Interviewer: The target is a polyketide cyclase from Flavobacteriales.

Target sequence: MRTITVKNAIHIKSTKENVWNFTQNFDNRKTWDKSILECQVLQKKPFKLIWIKTIGGIKAKLKYKICDKANKTTLKLIDVKSFIIKSGGGSWKYETENNQTKWTQVNSLVFKNRFWFLVLGSILRKKLEVNTKKSMKIAKTIIEKNNYDI

Starting minibinder: SKKKKKVIALIKLLTVAFLISQKEDKKEYKKAKKKYKRLFESGEITEETADNPEDEEGFGPFRLKVVVEDEPNPKKDLAEFLIFLAALVKILL

A model of the two together, with the target as the first chain:
């Protein structure tokens, strides 16, 4: 028991395809995801691999396991450079609901040991929850604005 | 001083918490390794399903795989804990 898991969901007045195209384009990532300081696409095939540096000083790679266009992604963190975090994972869903898109993120971080989980687990869970929600709201604003400008 | 006594008490508490955490990590690793082996042998999980985080609560087999692949290292954990304590003392005093 050294894992924190956070679930956030938001409704966006746009199609699943539009939400997917914006949120899964890493050229756009830094415009809405304020936890990311740097990101770089390392490869697209045979699997998508993205290098990231976070505001918390974590460097890692996102290894995508599922990329089901406009529906679902899953990924795991590999090659994590952190004093405290060992690994993590992400699972994002895009669902049509009442003519909008429900975008859901389930994100997890795994601590190197139970001691770090006991000391920092609650604080990092809260920060992960708040920062993810804020970033998702920024993405919503951008996507919905672009719909009106087209 | 009163501040120094409070910092010493905090260090003692953190040290006890660290020692307890090491014992629990060893227990968790042993349990996870046994469960992971059973699930593979029964066919309930495969290498691909265990390596893929799901969008349901808990990340089931993925969490188990992470624990099994990360055997506790008491010497390394202690060294990191001592570095943490030294930094904490410097900040608080």
């Amino acid at each position: 028991m050294r894992t924190i898991t956070v679930k956030n969901a938001i409704h966006i007045k746009s199609t699943k395809e539009n939400v997917w195209n914006f949120t899964q384009n890493f050229d756009n990532r830094k415009t809405w995801d304020k936890s990311i300081l740097e990101c770089q696409v390392l490869q697209k095939k045979p699997f998508k691999l993205i290098w990231i540096k976070t505001i918390g000083g974590i460097k890692a790679k996102l290894k995508y396991k599922i990329c089901d266009k406009a529906n679902k992604t899953t990924l795991k963190l590999i090659d994590v450079k952190s004093f405290i975090i060992k690994s993590g994972g992400g699972s994002w869903k895009y669902e049509t609901e009442n003519n909008q898109t429900k975008w859901t993120q389930v994100n997890s971080l795994v601590f190197k040991n139970r001691f770090w989980f006991l000391v920092l687990g609650s604080i990092l869970r809260k920060k992960l929850e708040v920062n993810t929600k804020k970033s998702m709201k920024i993405a919503k604003t951008i996507i919905e604005k672009n719909n009106y400008d087209i | 001083s009163k501040k120094k006594k409070k910092v010493i008490a905090l260090i003692k508490l953190l040290t006890v918490a660290f020692l307890i955490s090491q014992k629990e990590d060893k227990k968790e690793y042993k349990k996870a390794k046994k469960k992971y082996k059973r699930l593979f042998e029964s066919g309930e999980i495969t290498e691909e399903t265990a390596d893929n985080p799901e969008d349901e609560e808990g990340f089931g087999p993925f969490r188990l795989k992470v624990v099994v692949e990360d055997e506790p290292n008491p010497k390394k954990d202690l060294a990191e804990f001592l570095i943490f304590l030294a930094a904490l003392v410097k900040i608080l005093l």

Designer: All the complexes are models, and the binding outcomes drawn from them are predictions, not measurements.

Interviewer: The first trial is E80S, in the binder's fourth helix. What happens?

Designer: The modelled interface improves. Glu80 lies against the target's Phe83, whereas the smaller serine just grazes target Trp116, and binder Asp77 settles against target Asn113. Removing a charge from beside an aromatic patch may be what helps. This becomes the template.

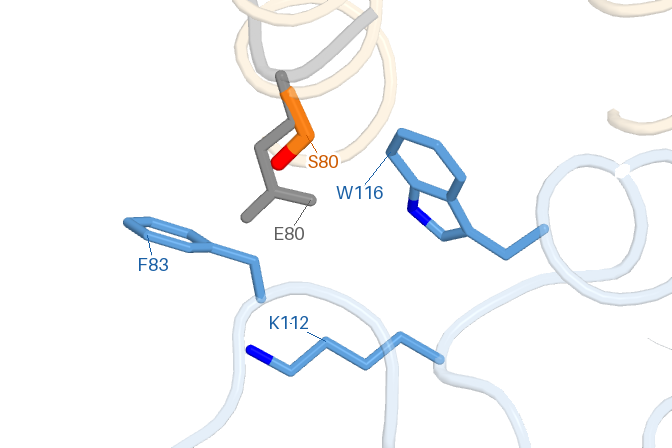
E80S near target Phe83, Lys112 and Trp116, with the old side chain gray, the new one orange and target residues blue. Throughout, dashed lines are the polar contacts of just the one model drawn; the description keeps to bonds found in a majority of the models.

Interviewer: What about A17P, in the first helix?

Designer: Computed binding drops sharply. Ala17 brushes the target's Phe115 and Leu118, and proline reaches only Phe115. Farther off, binder Asn52 loses its hydrogen bond to target Thr74. Proline cannot donate a backbone hydrogen bond, so it probably distorts the helix. Alanine stays.

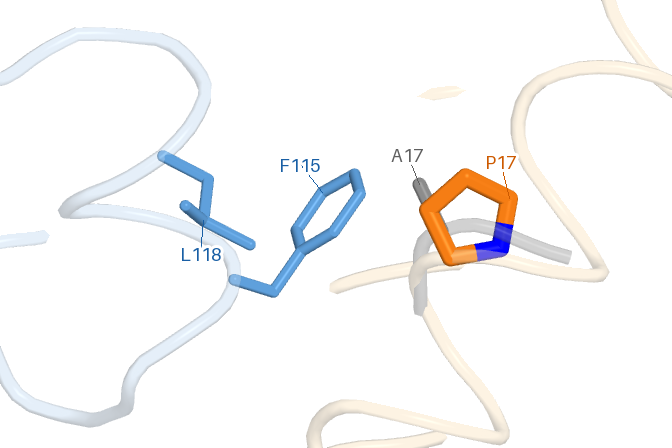
A17P with target Phe115 and Leu118.

Interviewer: And D25W, further along that helix?

Designer: The modelled interface deteriorates badly. Asp25 sits against the target's Asn113 and Arg114, hydrogen bonding to the arginine's backbone and forming a salt bridge with its side chain. With tryptophan, the binder has no reliable placement, so its contacts are unknown. A bulky, uncharged ring presumably suits this polar spot poorly.

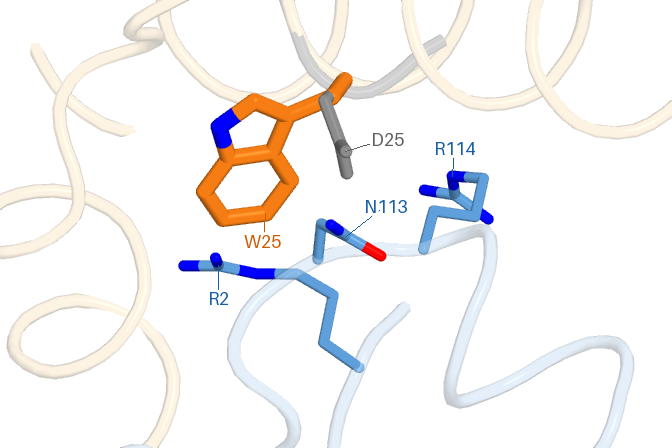
D25W, with the variant laid onto the earlier design's pose, beside target Arg2, Asn113 and Arg114.

Interviewer: How does F84V fare, in the fourth helix?

Designer: Computed binding goes down a long way. Phe84 rests on both Phe115 and Trp116 of the target, while valine keeps only Trp116. Binder Asp77 also lets go of target Asn113. The large ring seems necessary to span that aromatic pair.

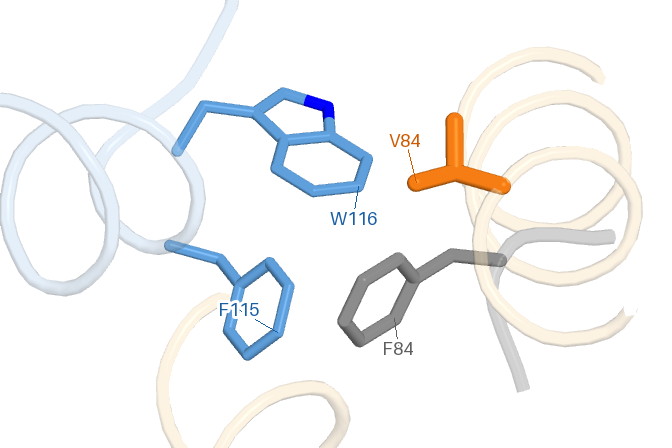
F84V with target Phe115 and Trp116.

Interviewer: What does the same substitution do a turn earlier, as F81V?

Designer: The modelled interface deteriorates. Valine still touches the target's Phe115, as Phe81 does, but binder Leu14 loses contact with that ring. The smaller side chain may loosen the hydrophobic cluster around it, despite extra packing by binder Phe59 elsewhere. Both phenylalanines stay.

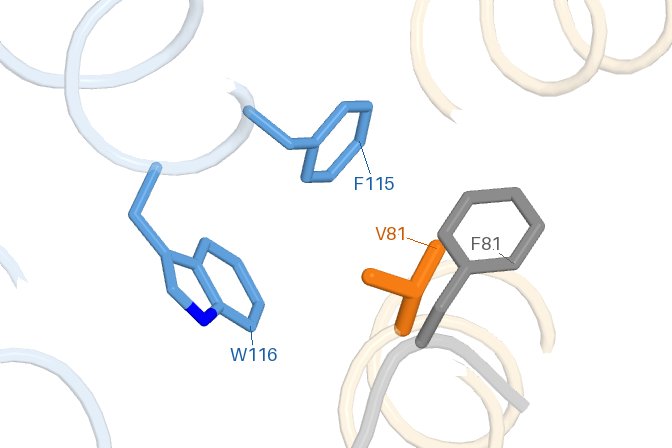
F81V with target Phe115 and Trp116.

Interviewer: Back in the first helix, what comes of D25Q?

Designer: Computed binding falls steeply. Glutamine preserves the packing on target Asn113 and Arg114 and the backbone hydrogen bond, but not the salt bridge. Binder Asn52 also loses its bond to target Thr74. Since both replacements at position 25 are larger and neutral, aspartate's charge, its compactness or both may matter.

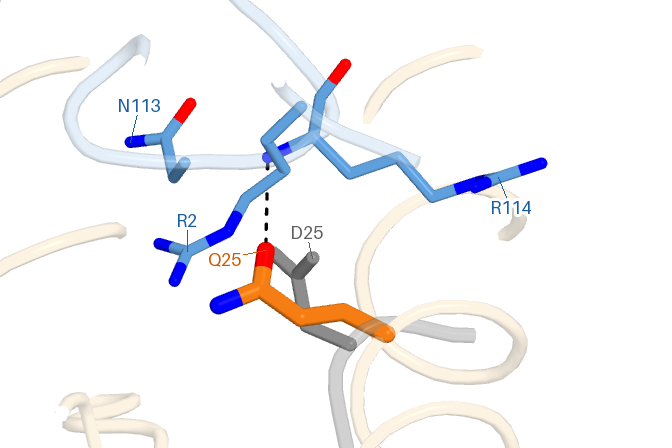
D25Q with target Arg2, Asn113 and Arg114.

Interviewer: Next is R63N, in the third helix.

Designer: The modelled interface improves greatly. Arg63 rests only on the target's Thr3. Asparagine keeps that contact, adds Val110 and hydrogen bonds to Ser108. The binder's Pro53 and Glu54 gain backbone hydrogen bonds to target Ser91 and Lys93, although binder Asp51 loses its salt bridge to target Lys76. A short, neutral side chain plausibly lets the binder sit closer to these strands. The template now carries E80S/R63N.

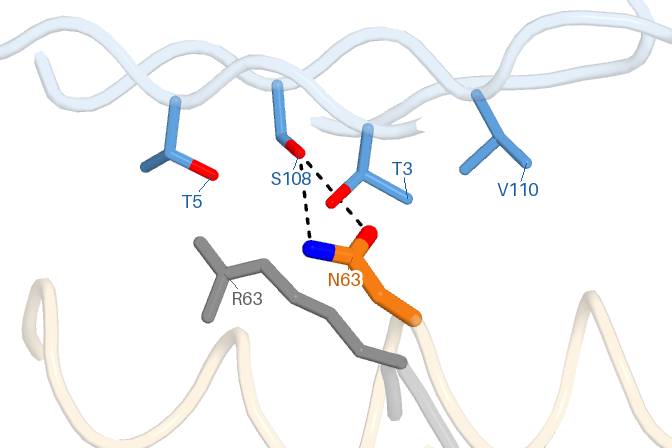
R63N with target Thr3, Thr5, Ser108 and Val110.

Interviewer: What is the result of E54S, in the loop before that helix?

Designer: Computed binding goes down. Glu54 has a salt bridge to the target's Lys72 and a backbone hydrogen bond to Lys93. Serine has neither and only skims target Ser91, to which binder Pro53 no longer bonds. The acid probably helps hold the loop against this lysine-rich surface.

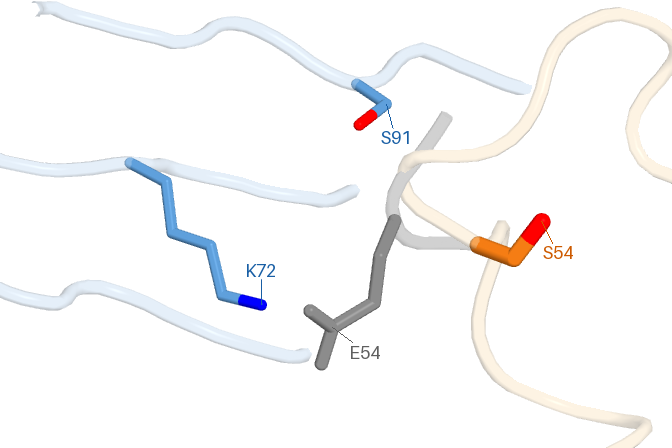
E54S with target Lys72 and Ser91.

Interviewer: And N52K, in the same loop?

Designer: There is a large fall in computed binding. Lysine still leans on the target's Ile66 but gives up asparagine's hydrogen bond to Thr74. Binder Pro53 and Glu54 lose their backbone bonds, and Glu54 its salt bridge. A positive charge near target Lys65 may push the loop out of place.

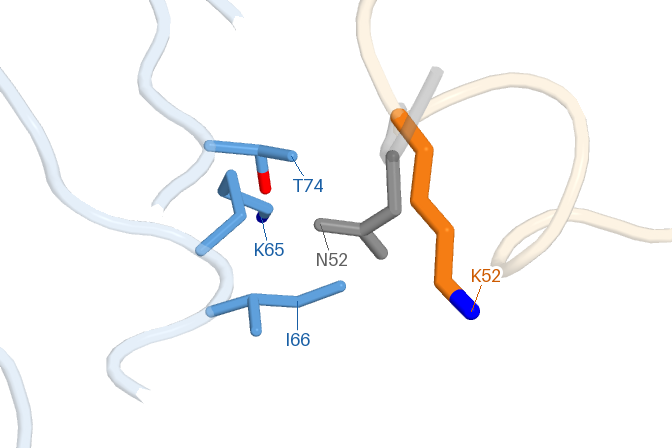
N52K with target Lys65, Ile66 and Thr74.

Interviewer: What does F59H do in the third helix?

Designer: The modelled interface gets worse. Phe59 covers the target's Thr5, Gly89, Gly90, Ser91, Val106 and Ser108, where the glycines leave room for a flat ring. Histidine lies against target Met1 instead, and the binder loop's backbone bonds disappear. The smaller, more polar ring seems unable to hold that site.

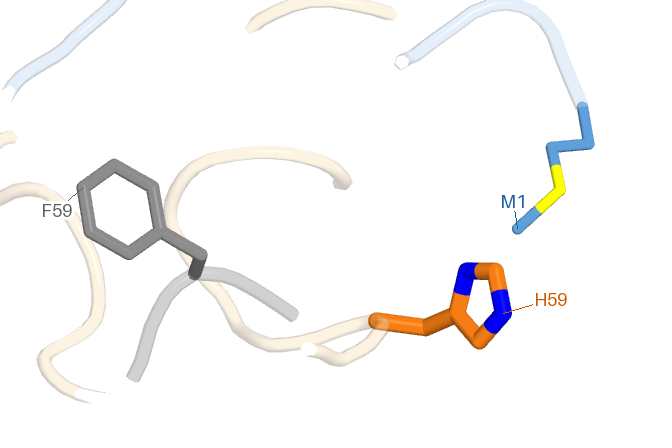
F59H, with the old binder laid onto the new pose, beside target Met1.

Interviewer: How about D70S, in the loop after that helix?

Designer: Computed binding is essentially unchanged. Asp70 forms salt bridges with the target's Arg2 and Lys86, while serine merely touches Lys86. Those pairings apparently add little, perhaps because water competes for the charges. The template keeps aspartate.

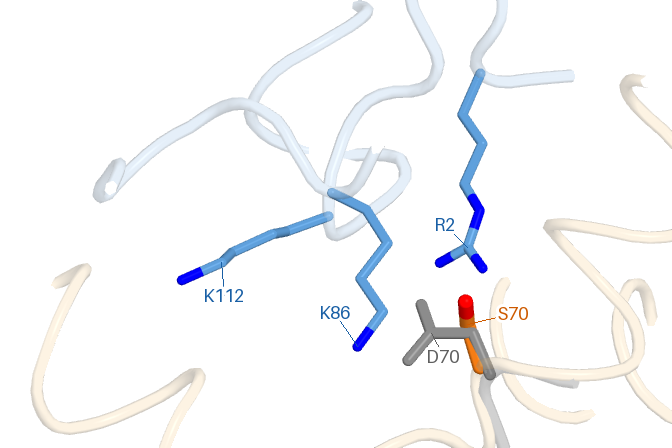
D70S with target Arg2, Lys86 and Lys112.

Interviewer: Returning to position 63, what happens with N63A?

Designer: The modelled interface deteriorates. Alanine retains the target's Thr3 but loses the packing on Val110 and the hydrogen bond to Ser108. Binder Glu69 also loses a salt bridge to target Lys76, while binder Asp51 gains one. This suggests asparagine earns its place through its own contacts, beyond being smaller than arginine.

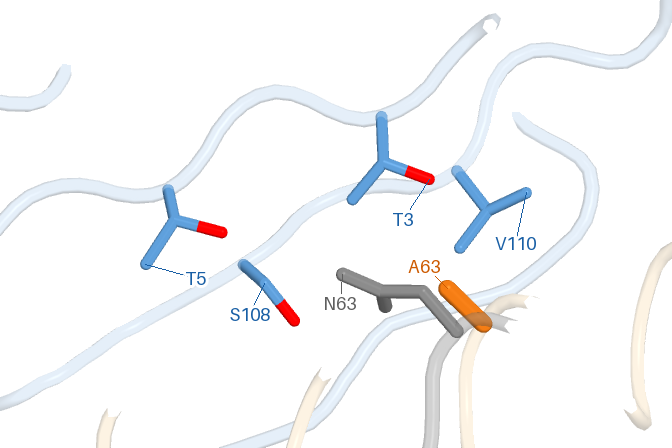
N63A with target Thr3, Thr5, Ser108 and Val110.

Interviewer: What about D77N, in the fourth helix?

Designer: It lowers computed binding. Both side chains touch the target's Asn113 and hydrogen bond to it, so the local contacts don't explain the result. The distant backbone bonds from binder Pro53 and Glu54 are lost, but the link is unclear. Aspartate stays.

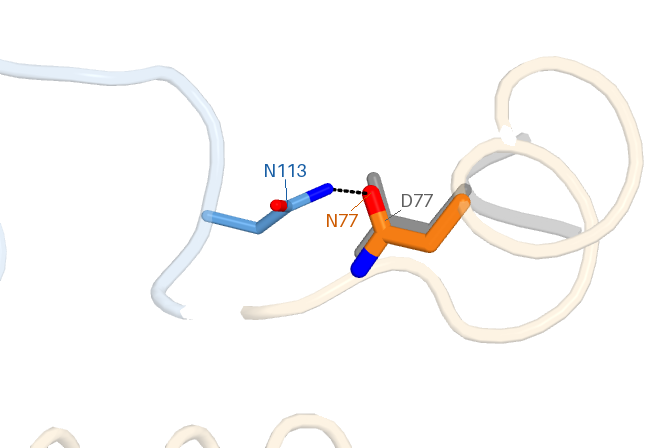
D77N with target Asn113.

Interviewer: And F59Y, back in the third helix?

Designer: The modelled interface deteriorates. Tyrosine keeps most of phenylalanine's packing and adds hydrogen bonds to the backbone of target Gly89, Gly90, Ser91 and Val106. On contacts alone, that looks like a gain. Burying a hydroxyl may cost more than those bonds return, and histidine's result also fits a preference for a nonpolar ring.

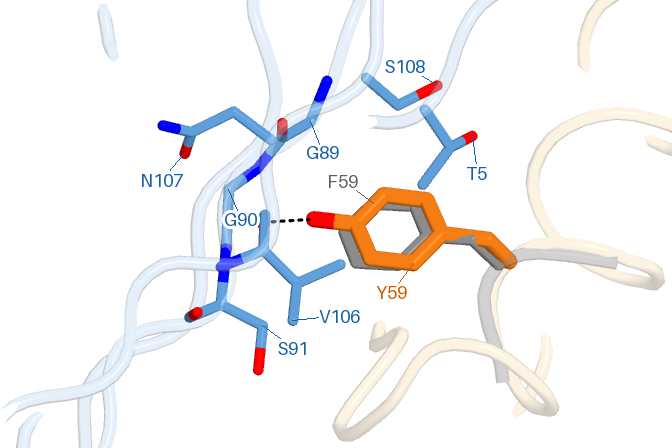
F59Y with target Thr5, Gly89, Gly90, Ser91, Val106, Asn107 and Ser108.

Interviewer: What follows from D70E, in the loop after it?

Designer: Computed binding declines. Glutamate keeps the salt bridge to the target's Lys86 but loses the packing there and the bridge to Arg2. Binder Glu54 also loses its backbone bond to target Lys93. Serine does without either bridge at no apparent cost, so the extra length is the likelier problem.

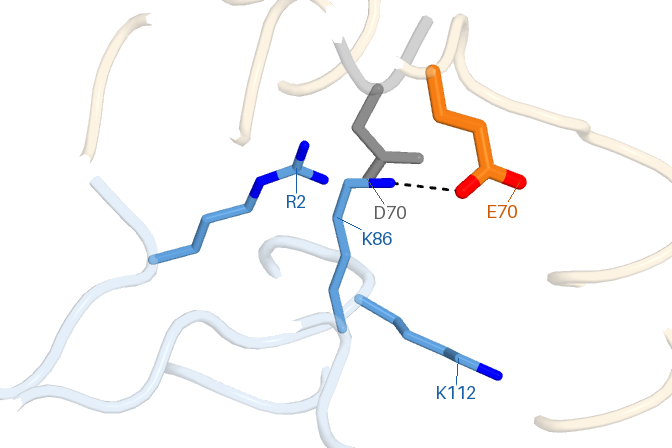
D70E with target Arg2, Lys86 and Lys112.

Interviewer: Which design comes out best overall?

Designer: The one carrying E80S/R63N. Its modelled interface is confidently placed and much improved over the start.

Final sequence: SKKKKKVIALIKLLTVAFLISQKEDKKEYKKAKKKYKRLFESGEITEETADNPEDEEGFGPFNLKVVVEDEPNPKKDLASFLIFLAALVKILL

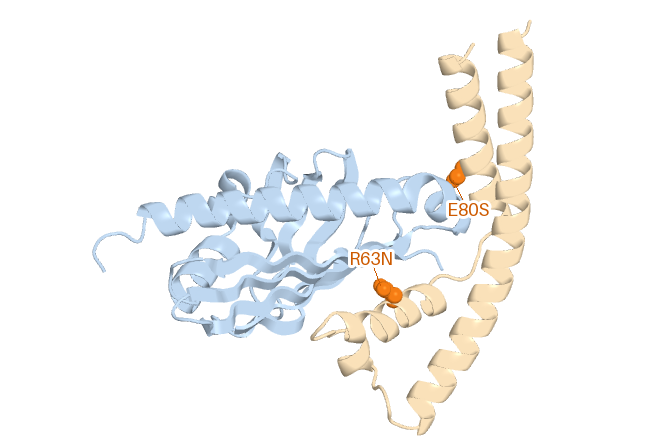
The whole final complex, with the target pale blue, the binder pale orange and the side chains that differ from the start as orange spheres.

Interviewer: So what does this target want from a binder?

Designer: Around the target's Phe115 and Trp116, the predictions favor a hydrophobic cluster, with large rings at binder positions 81 and 84 and an intact first helix bearing Leu14, Ala17 and Phe18. At its edge they favor a small, neutral serine at 80, aspartate at 77 facing target Asn113, and aspartate at 25 facing target Arg114.

On the target's strands, they favor phenylalanine at binder position 59, over the glycines, and asparagine at 63, bonding to target Ser108. In the binder's loop, Asn52 suits target Thr74 and Glu54 suits target Lys72. Position 70 accepts a short side chain, charged or not.

They disfavor proline in the first helix, shrinking the rings at 81 and 84, polar rings at 59, a positive charge at 52, larger neutral residues at 25 and extra length at 70. Added hydrogen bonds alone do not guarantee better predicted binding.